# Residue replacements in a nanobody against a Pseudomonas repressor-like protein

The starting design is a 112-residue nanobody (VHH) that has no well-defined position on its target, a tetracyclin repressor-like C-terminal domain-containing protein from Pseudomonas. All complexes described here are modelled, and every binding outcome is a prediction drawn from them rather than a measurement.

Target sequence: MECSVRDRIRRLEVLPNAGMAITGFFAEVLNRTLTDPLHRGCLLVNSALEATAEDPDLRQAIATELETIRCFFRDRLLAFSKQSSGAVVIDGCQGANHLLSVLLGVRVLARVSPDPTCVTEAIEIALNNLGLPPLVHSNVH

Starting nanobody: EVQLVESGGGLVQAGGSLRLSCVASGIILDPLINAWYRQPPGNERDWVATIFNDEIDYADSVKGRFTVSRDNAKNTLYLQMNSLEPEDTATYYCWDFSNDIWGQGTLVTVSS

Folding the sequences together gives this model.
Amino acid sequence: MECSVRDRIRRLEVLPNAGMAITGFFAEVLNRTLTDPLHRGCLLVNSALEATAEDPDLRQAIATELETIRCFFRDRLLAFSKQSSGAVVIDGCQGANHLLSVLLGVRVLARVSPDPTCVTEAIEIALNNLGLPPLVHSNVH
Amino acid sequence: EVQLVESGGGLVQAGGSLRLSCVASGIILDPLINAWYRQPPGNERDWVATIFNDEIDYADSVKGRFTVSRDNAKNTLYLQMNSLEPEDTATYYCWDFSNDIWGQGTLVTVSS
Repeated sequence: MECSVRDRIRRLEVLPNAGMAITGFFAEVLNRTLTDPLHRGCLLVNSALEATAEDPDLRQAIATELETIRCFFRDRLLAFSKQSSGAVVIDGCQGANHLLSVLLGVRVLARVSPDPTCVTEAIEIALNNLGLPPLVHSNVH
Repeated sequence: EVQLVESGGGLVQAGGSLRLSCVASGIILDPLINAWYRQPPGNERDWVATIFNDEIDYADSVKGRFTVSRDNAKNTLYLQMNSLEPEDTATYYCWDFSNDIWGQGTLVTVSS
């Protein structure tokens, strides 16, 4: 299967609400993590942990895919800051790096732990820290 | 066979109401993200509304007049259209995020 990350990004980029696009990205990641009995992730993201200097072509392919994801997060964060009336200005580059780190961490946690709580909490905290929509409907905000 | 089927379109006078349905078969609608789009005659497809979890986001041109709902038990997405205007004339499509599929569309014609 072609890496579904590019397909996910393409589908989410057409959503007018940039915050929903980012939260939707993580919601799908979480849903696939919880419903995949083989606990498989995107092979390219998982391969980032195995990349070595001895395989520069693989390392470059991984870096390219990670950059694609970082650009998606950055572009959606910039759009979100424009859409959010009275919202905090978010540094798109810093926010994107944070979200990418959370994504990679979630993939690692999902492979070694059957408990979805840690993965869900990591995502929710990251979304909340950036003022993004939560994974679940919340009346507290 | 995987498909979305819209229904409920038709001819209606300005100020009238219609309720569109989108029934999924062969798949389960994404519990998080579904949307309605419309294509006015001779124009590009325009976004109408997105339902994301329990939140709904509407295009400015339909806000206050259109209402989206979803019945997961019936695998159905709805669009209630009130106070219809001739500018609402279009073929209406539903879209499912998880499967990236579109319905065949249902035509709504609003006469002045």

Residues are numbered sequentially along each chain, not by an antibody scheme. Every replacement is made in the binder, whose recognition loops are CDR1, CDR2 and CDR3. Each mutant is built on and compared with the running best, initially the starting design.

## 1. L32I

The L32I mutant is predicted to bind more loosely than the running best. Isoleucine keeps this CDR1 position hydrophobic and moves the side-chain branch closer to the backbone. Neither version settles on the target, so no contacts explain the decline.

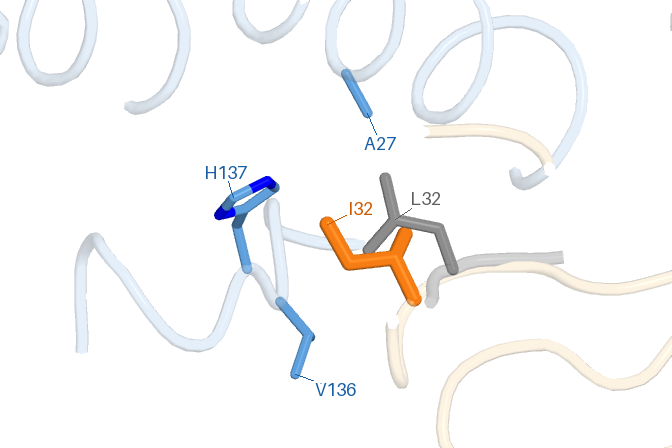
L32I is shown with the old side chain in gray, the new one in orange, and target residues Ala27, Val136 and His137 in blue. These views use one predicted model apiece and draw its polar contacts as dashes; only those that persist from model to model count as bonds in the text.

## 2. N53S/D57L/F97Y

In the model, N53S/D57L/F97Y seems to bind less strongly than the running best. It shortens a polar side chain and removes a charge in CDR2, and adds a hydroxyl in CDR3. The placement remains uncertain, and the three effects cannot be separated.

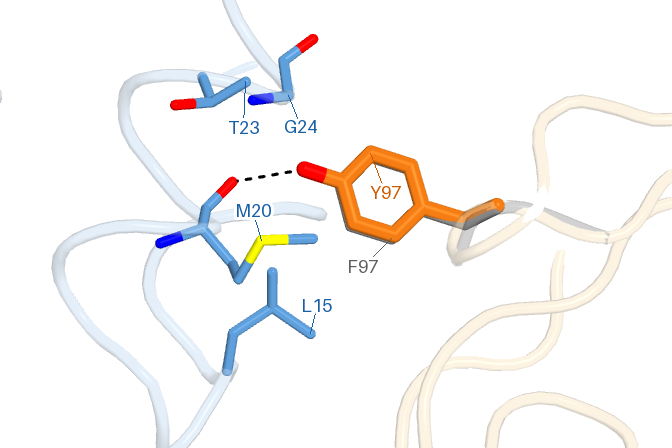
F97Y is shown with target Leu15, Met20, Thr23 and Gly24, the old binder laid onto the new pose.

## 3. D57Q

With D57Q, the binder is expected to engage the target less readily. A longer, neutral amide takes the place of a CDR2 carboxylate, but without a reliable complex the loss cannot be traced to any interaction.

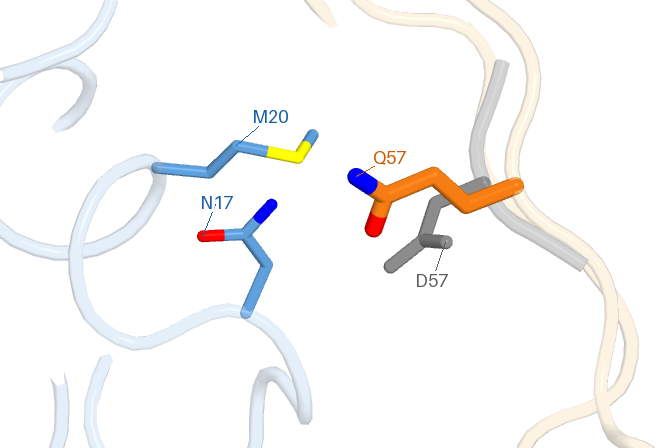
D57Q is shown with target Asn17 and Met20.

## 4. N53L

For N53L, the prediction is looser binding than the running best. Exchanging this CDR2 amide for a hydrocarbon of similar size leaves the binder without a defined site, and the cause of the decline is unclear. The starting design is retained.

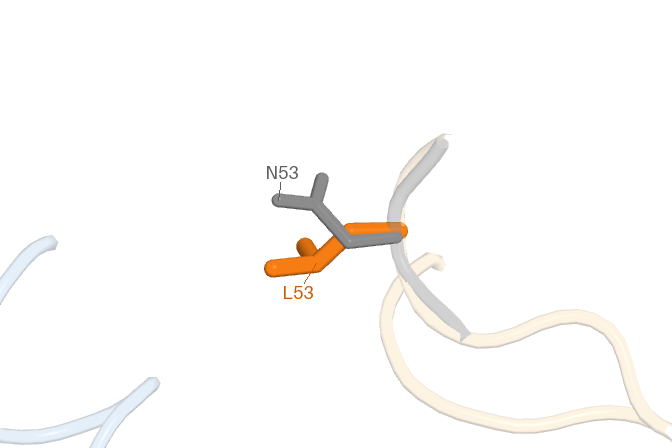
N53L is shown with the old binder laid onto the new pose and no target residue near enough to draw.

## 5. F52L

The F52L mutant appears, by computation, to bind far more strongly than the running best. A defined complex emerges, in which Leu52 of CDR2 rests against Met20, Thr23 and Gly24 on a target helix. Because glycine has no side chain, it leaves a shallow hollow in a helical surface, and leucine plausibly fits here where the larger, rigid phenyl ring does not. F52L is carried forward.

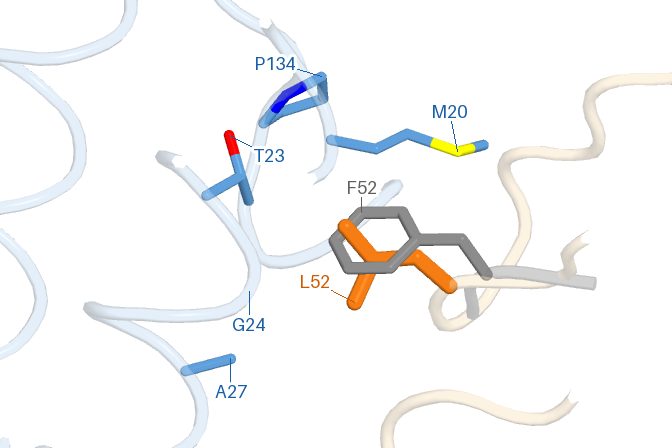
F52L is shown with target Met20, Thr23, Gly24, Ala27 and Pro134.

## 6. L29M/E55T/D57G

Carrying L29M/E55T/D57G, the binder is predicted to bind much less readily, and it loses its defined placement. Beforehand, binder Leu29 has no persistent contact, Glu55 grazes target Met20, Pro133 and Pro134, and Asp57 lies against target Asn17 and Met20. Glycine removes that last side chain and makes the backbone more flexible, a possible cause that this mutant does not isolate.

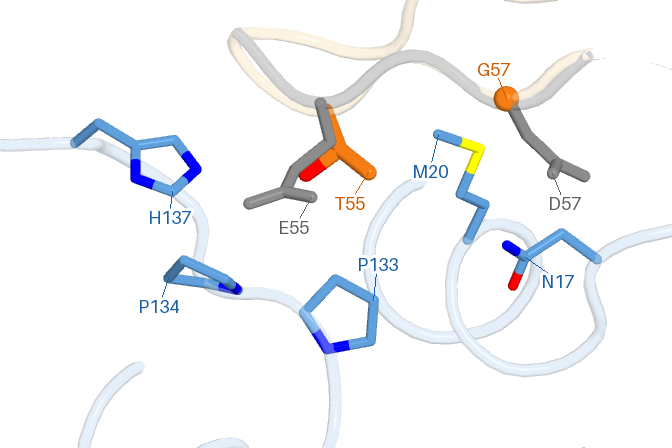
E55T and D57G are shown with target Asn17, Met20, Pro133, Pro134 and His137, the mutant laid onto the earlier pose.

## 7. N53V/E55Y/D100Y

The computed outcome for N53V/E55Y/D100Y is much looser binding. In the running best, binder Asn53 hydrogen-bonds to the backbone of target Leu135, while binder Asp100 leans on target Arg11, near the like charge of target Asp7. Valine's side chain cannot make that bond, and the tyrosines add considerable bulk. Any relief of charge repulsion appears to be outweighed, since the mutant has no settled position.

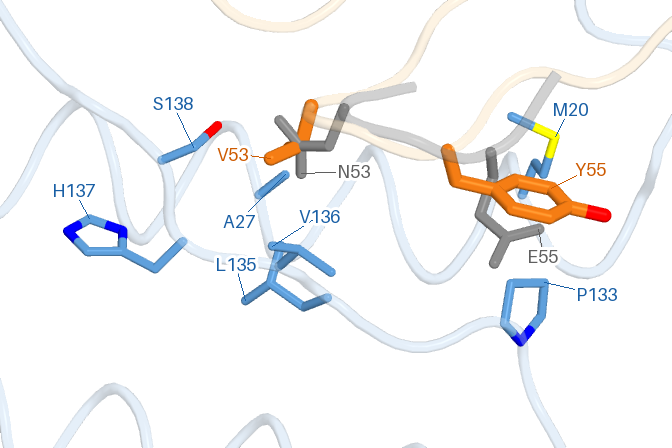
E55Y and N53V are shown with target Met20, Ala27, Pro133 and Leu135 through Ser138.

## 8. S98Y

The model suggests that S98Y binds less strongly than the running best. Ser98 in CDR3 hydrogen-bonds to target Glu28, whereas Tyr98 bonds through its backbone to target Arg11, and binder Trp95 loses its contact with that arginine. The large ring probably shifts the loop, giving up more than the new bond returns.

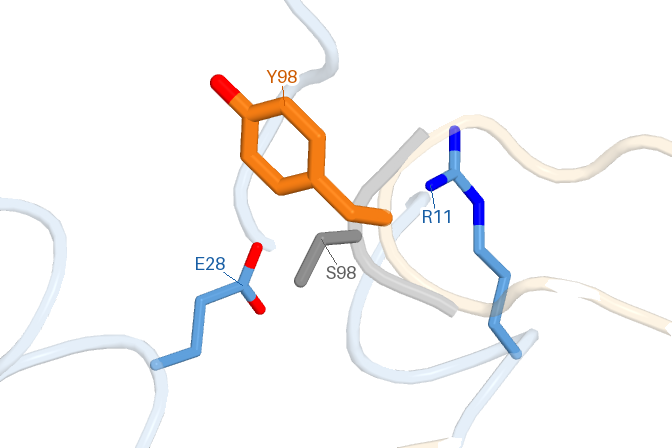
S98Y is shown with target Arg11 and Glu28.

## 9. P31D/N53F/E55N

With P31D/N53F/E55N, the binder is predicted to bind more readily. Position 53 trades its hydrogen bond to the target backbone for phenylalanine packing against target Ala27, Leu135 and Val136, a nonpolar patch suited to a ring. Binder Asn55 bonds to the backbone of target Pro134, donating a hydrogen as the charged glutamate side chain cannot. Binder Asp31 only brushes target His137, where proline has no steady contact, and binder Asp57 parts from target Met20.

The CDR2 changes are the likelier contributors, although neither is isolated. All three replacements join F52L in the running best.

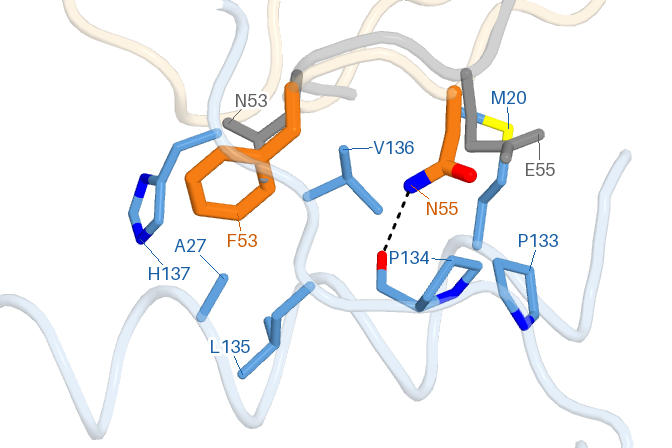
N53F and E55N are shown with target Met20, Ala27 and Pro133 through His137.

## 10. N55Y/D57S/F97Y

The N55Y/D57S/F97Y mutant is expected to bind far more loosely than the running best. Binder Tyr55 lies against target Pro134 but loses the bond to its backbone. Ser57 preserves the contacts with target Asn17, and Tyr97 gains a hydrogen bond to target Glu28 while leaving target Arg8. The missing bond at position 55 may matter, but the contacts alone do not explain so large a drop.

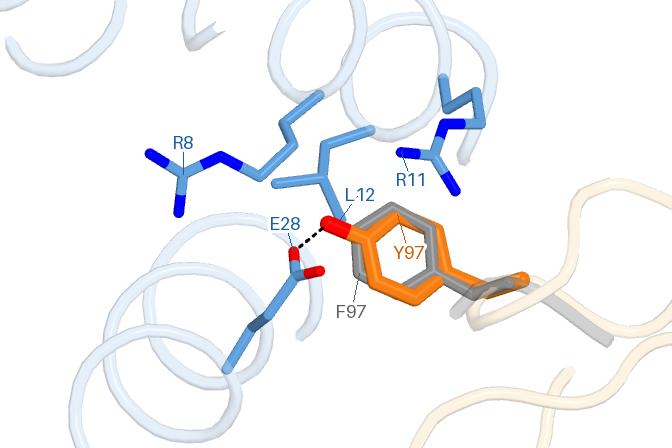
F97Y is shown with target Arg8, Arg11, Leu12 and Glu28.

## 11. F97N

In the model, F97N seems to bind more strongly than the running best. Phe97 in CDR3 lies across target Arg8, Arg11, Leu12 and Glu28, with its backbone hydrogen-bonded to Arg11. Asn97 keeps that bond and adds others to the arginine's backbone and side chain. Elsewhere, binder Ile33 gains contact with target Leu15 and binder Asp54 with target His137, while binder Trp95 leaves Arg11.

A compact amide apparently suits this largely charged surface better than an aromatic ring does. F97N is carried forward.

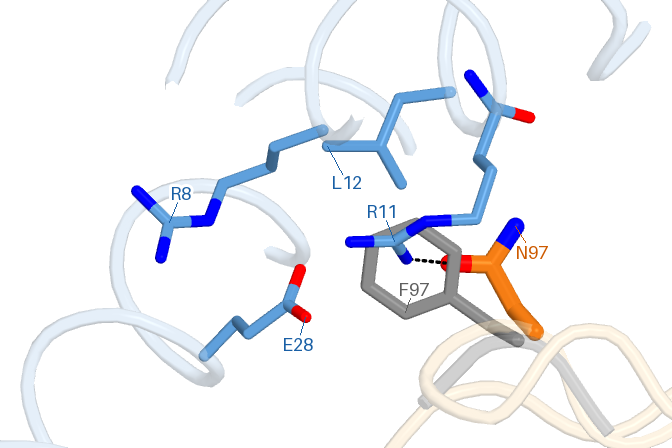
F97N is shown with target Arg8, Arg11, Leu12 and Glu28.

## 12. L32S/D54F/W95F

After L32S/D54F/W95F, the binder is predicted to bind less readily. Ser32 loses the leucine's contacts with target Ala27 and Asn31, Phe95 loses the tryptophan's contact with target Leu15, and position 54 moves from target His137 to Val136. Binder Ser98 gains a backbone bond to target Arg11, but binder Asp100 no longer rests on that residue, and Leu52 leaves target Met20 and Gly24. The smaller side chains at 32 and 95 may loosen the surrounding packing.

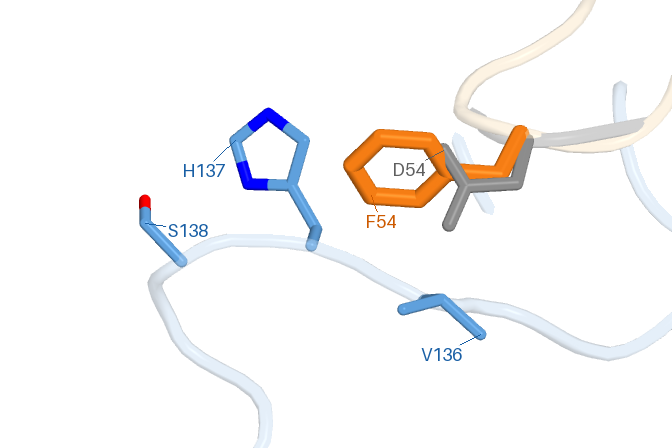
D54F is shown with target Val136, His137 and Ser138.

## 13. D57S/N97F/S98N

For D57S/N97F/S98N, the prediction is much looser binding. Binder Phe97 recovers its earlier packing, as does Trp95, but the asparagine's side-chain bonds to target Arg11 disappear. Ser57 here loses the hydrogen bond to target Asn17, and Asn98, like the serine it replaces, only skims the target. Reversing the favorable F97N probably accounts for part of the decline.

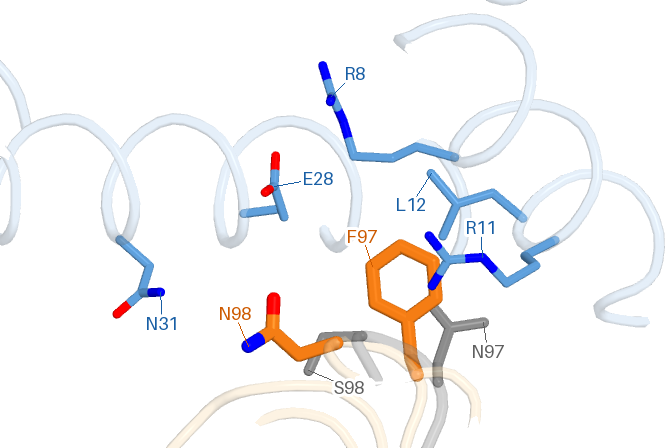
N97F and S98N are shown with target Arg8, Arg11, Leu12, Glu28 and Asn31.

## 14. F53N/D57E/N99T

The computed complex suggests that F53N/D57E/N99T binds far less strongly. Binder Asn53 regains its bond to the backbone of target Leu135 but gives up the ring's packing. Binder Leu32 also leaves target Ala27 and Asn31, and Leu52 leaves target Gly24. Since Glu57 still bonds to target Asn17 and Thr99 loses only a faint contact with target Met1, removal of the ring is the most plausible cause.

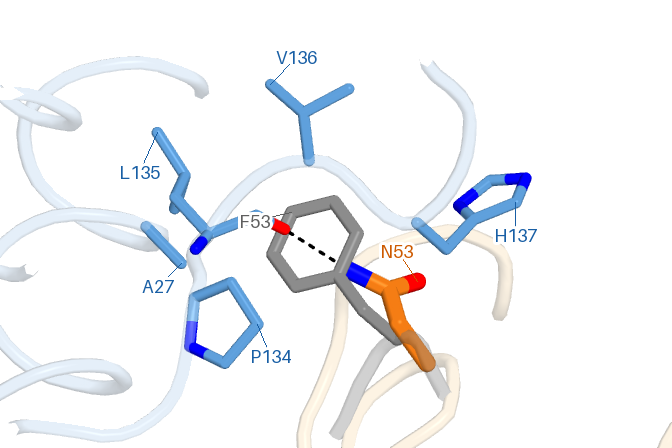
F53N is shown with target Ala27 and Pro134 through His137.

## 15. I33M/F53S/D54S

With I33M/F53S/D54S, the binder is expected to bind less readily. Met33 keeps target Leu15 and exchanges target Gly24 for Leu12, Ser53 scarcely reaches target Val136, and Ser54 loses target His137. Binder Leu52 slides from target Met20 and Gly24 toward Ala27, which binder Leu32 vacates, while binder Asn55 meets Met20. This rearrangement is consistent with Phe53 holding its neighbors in place, although the other replacements may contribute.

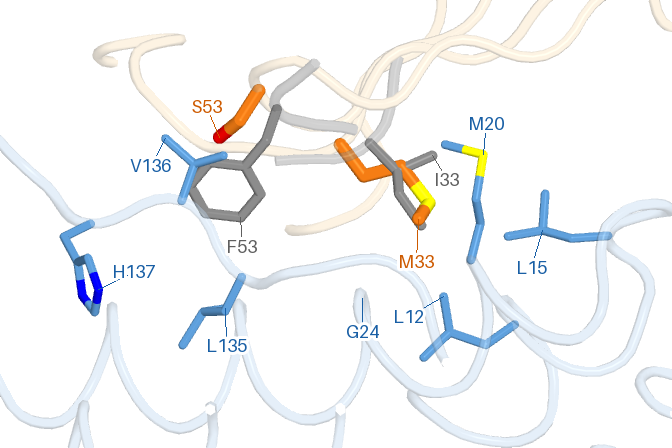
I33M and F53S are shown with target Leu12, Leu15, Met20, Gly24 and Leu135 through His137.

## 16. D54E

Predicted binding for D54E is on par with the running best. Both acids lie against target His137, so the extra methylene seems to be accommodated without benefit. The binder keeps Asp54.

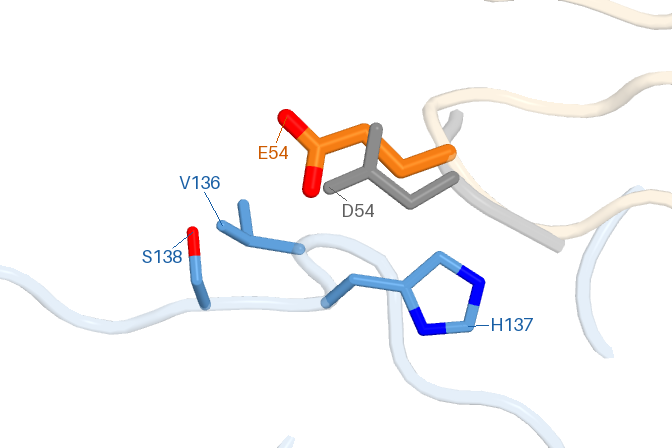
D54E is shown with target Val136, His137 and Ser138.

## 17. L52P

In the model, L52P appears to bind far less strongly than the running best. The leucine's packing against target Met20, Thr23 and Gly24 is lost, along with any defined placement. Proline has a shorter reach, restricts the backbone and lacks an amide hydrogen, so it may both vacate the hollow and distort CDR2.

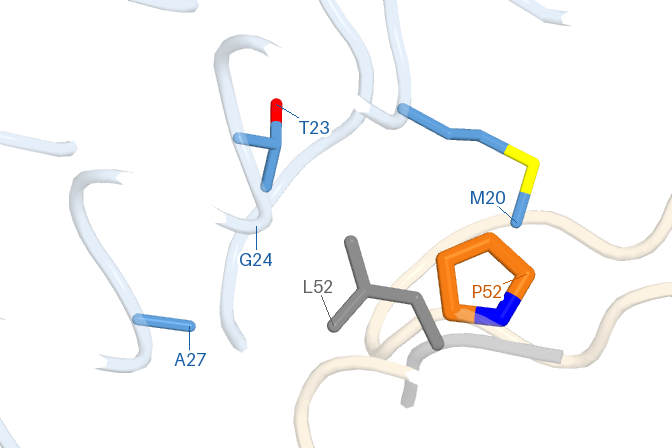
L52P is shown with target Met20, Thr23, Gly24 and Ala27, the mutant laid onto the earlier pose.

## The resulting design and the target's preferences

The best design overall is mutant 11, which carries P31D/F52L/N53F/E55N/F97N. It has a confidently modelled interface and is predicted to bind far better than the starting design.

Final nanobody: EVQLVESGGGLVQAGGSLRLSCVASGIILDDLINAWYRQPPGNERDWVATILFDNIDYADSVKGRFTVSRDNAKNTLYLQMNSLEPEDTATYYCWDNSNDIWGQGTLVTVSS

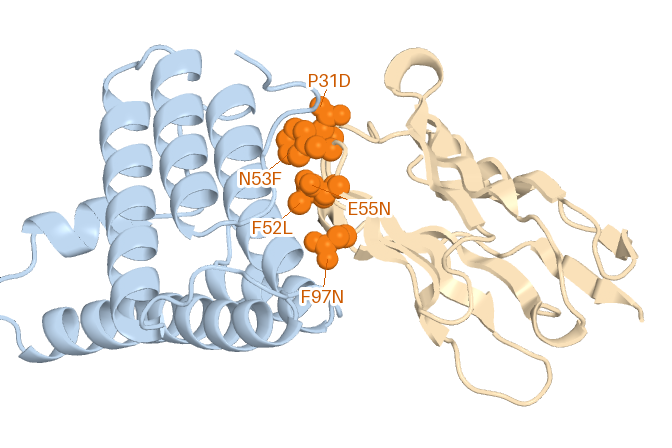
The whole final complex is shown with the target in pale blue, the binder in pale orange, and the side chains that differ from the start as orange spheres.

The predictions favor a hydrophobic center bordered by short polar side chains. The clearest preference is for leucine at binder position 52, against target Met20, Thr23 and Gly24. Beside it, Phe53 spans target Ala27, Leu135 and Val136, although its benefit is seen only alongside other replacements. Binder Leu32 and Ile33 extend the packing along the helix, while Trp95, framework Trp47 and Thr50 meet target Leu15, Pro16 and Met20, respectively.

At the border, the best-supported choice is asparagine at binder position 97, hydrogen-bonded to target Arg11. Binder Asn55 bonds to the target backbone at Pro134, Asp57 bonds to target Asn17, and Asp100 forms a salt bridge with target Arg10. Position 54 accepts either acid.

The predictions disfavor phenylalanine or proline at binder position 52, phenylalanine at 97 and tyrosine at 98. With less certainty, because the evidence comes mostly from combined replacements, they also argue against small polar residues at 53, tyrosine at 55 or 97, smaller side chains at 32 and 95, and replacing Asp57.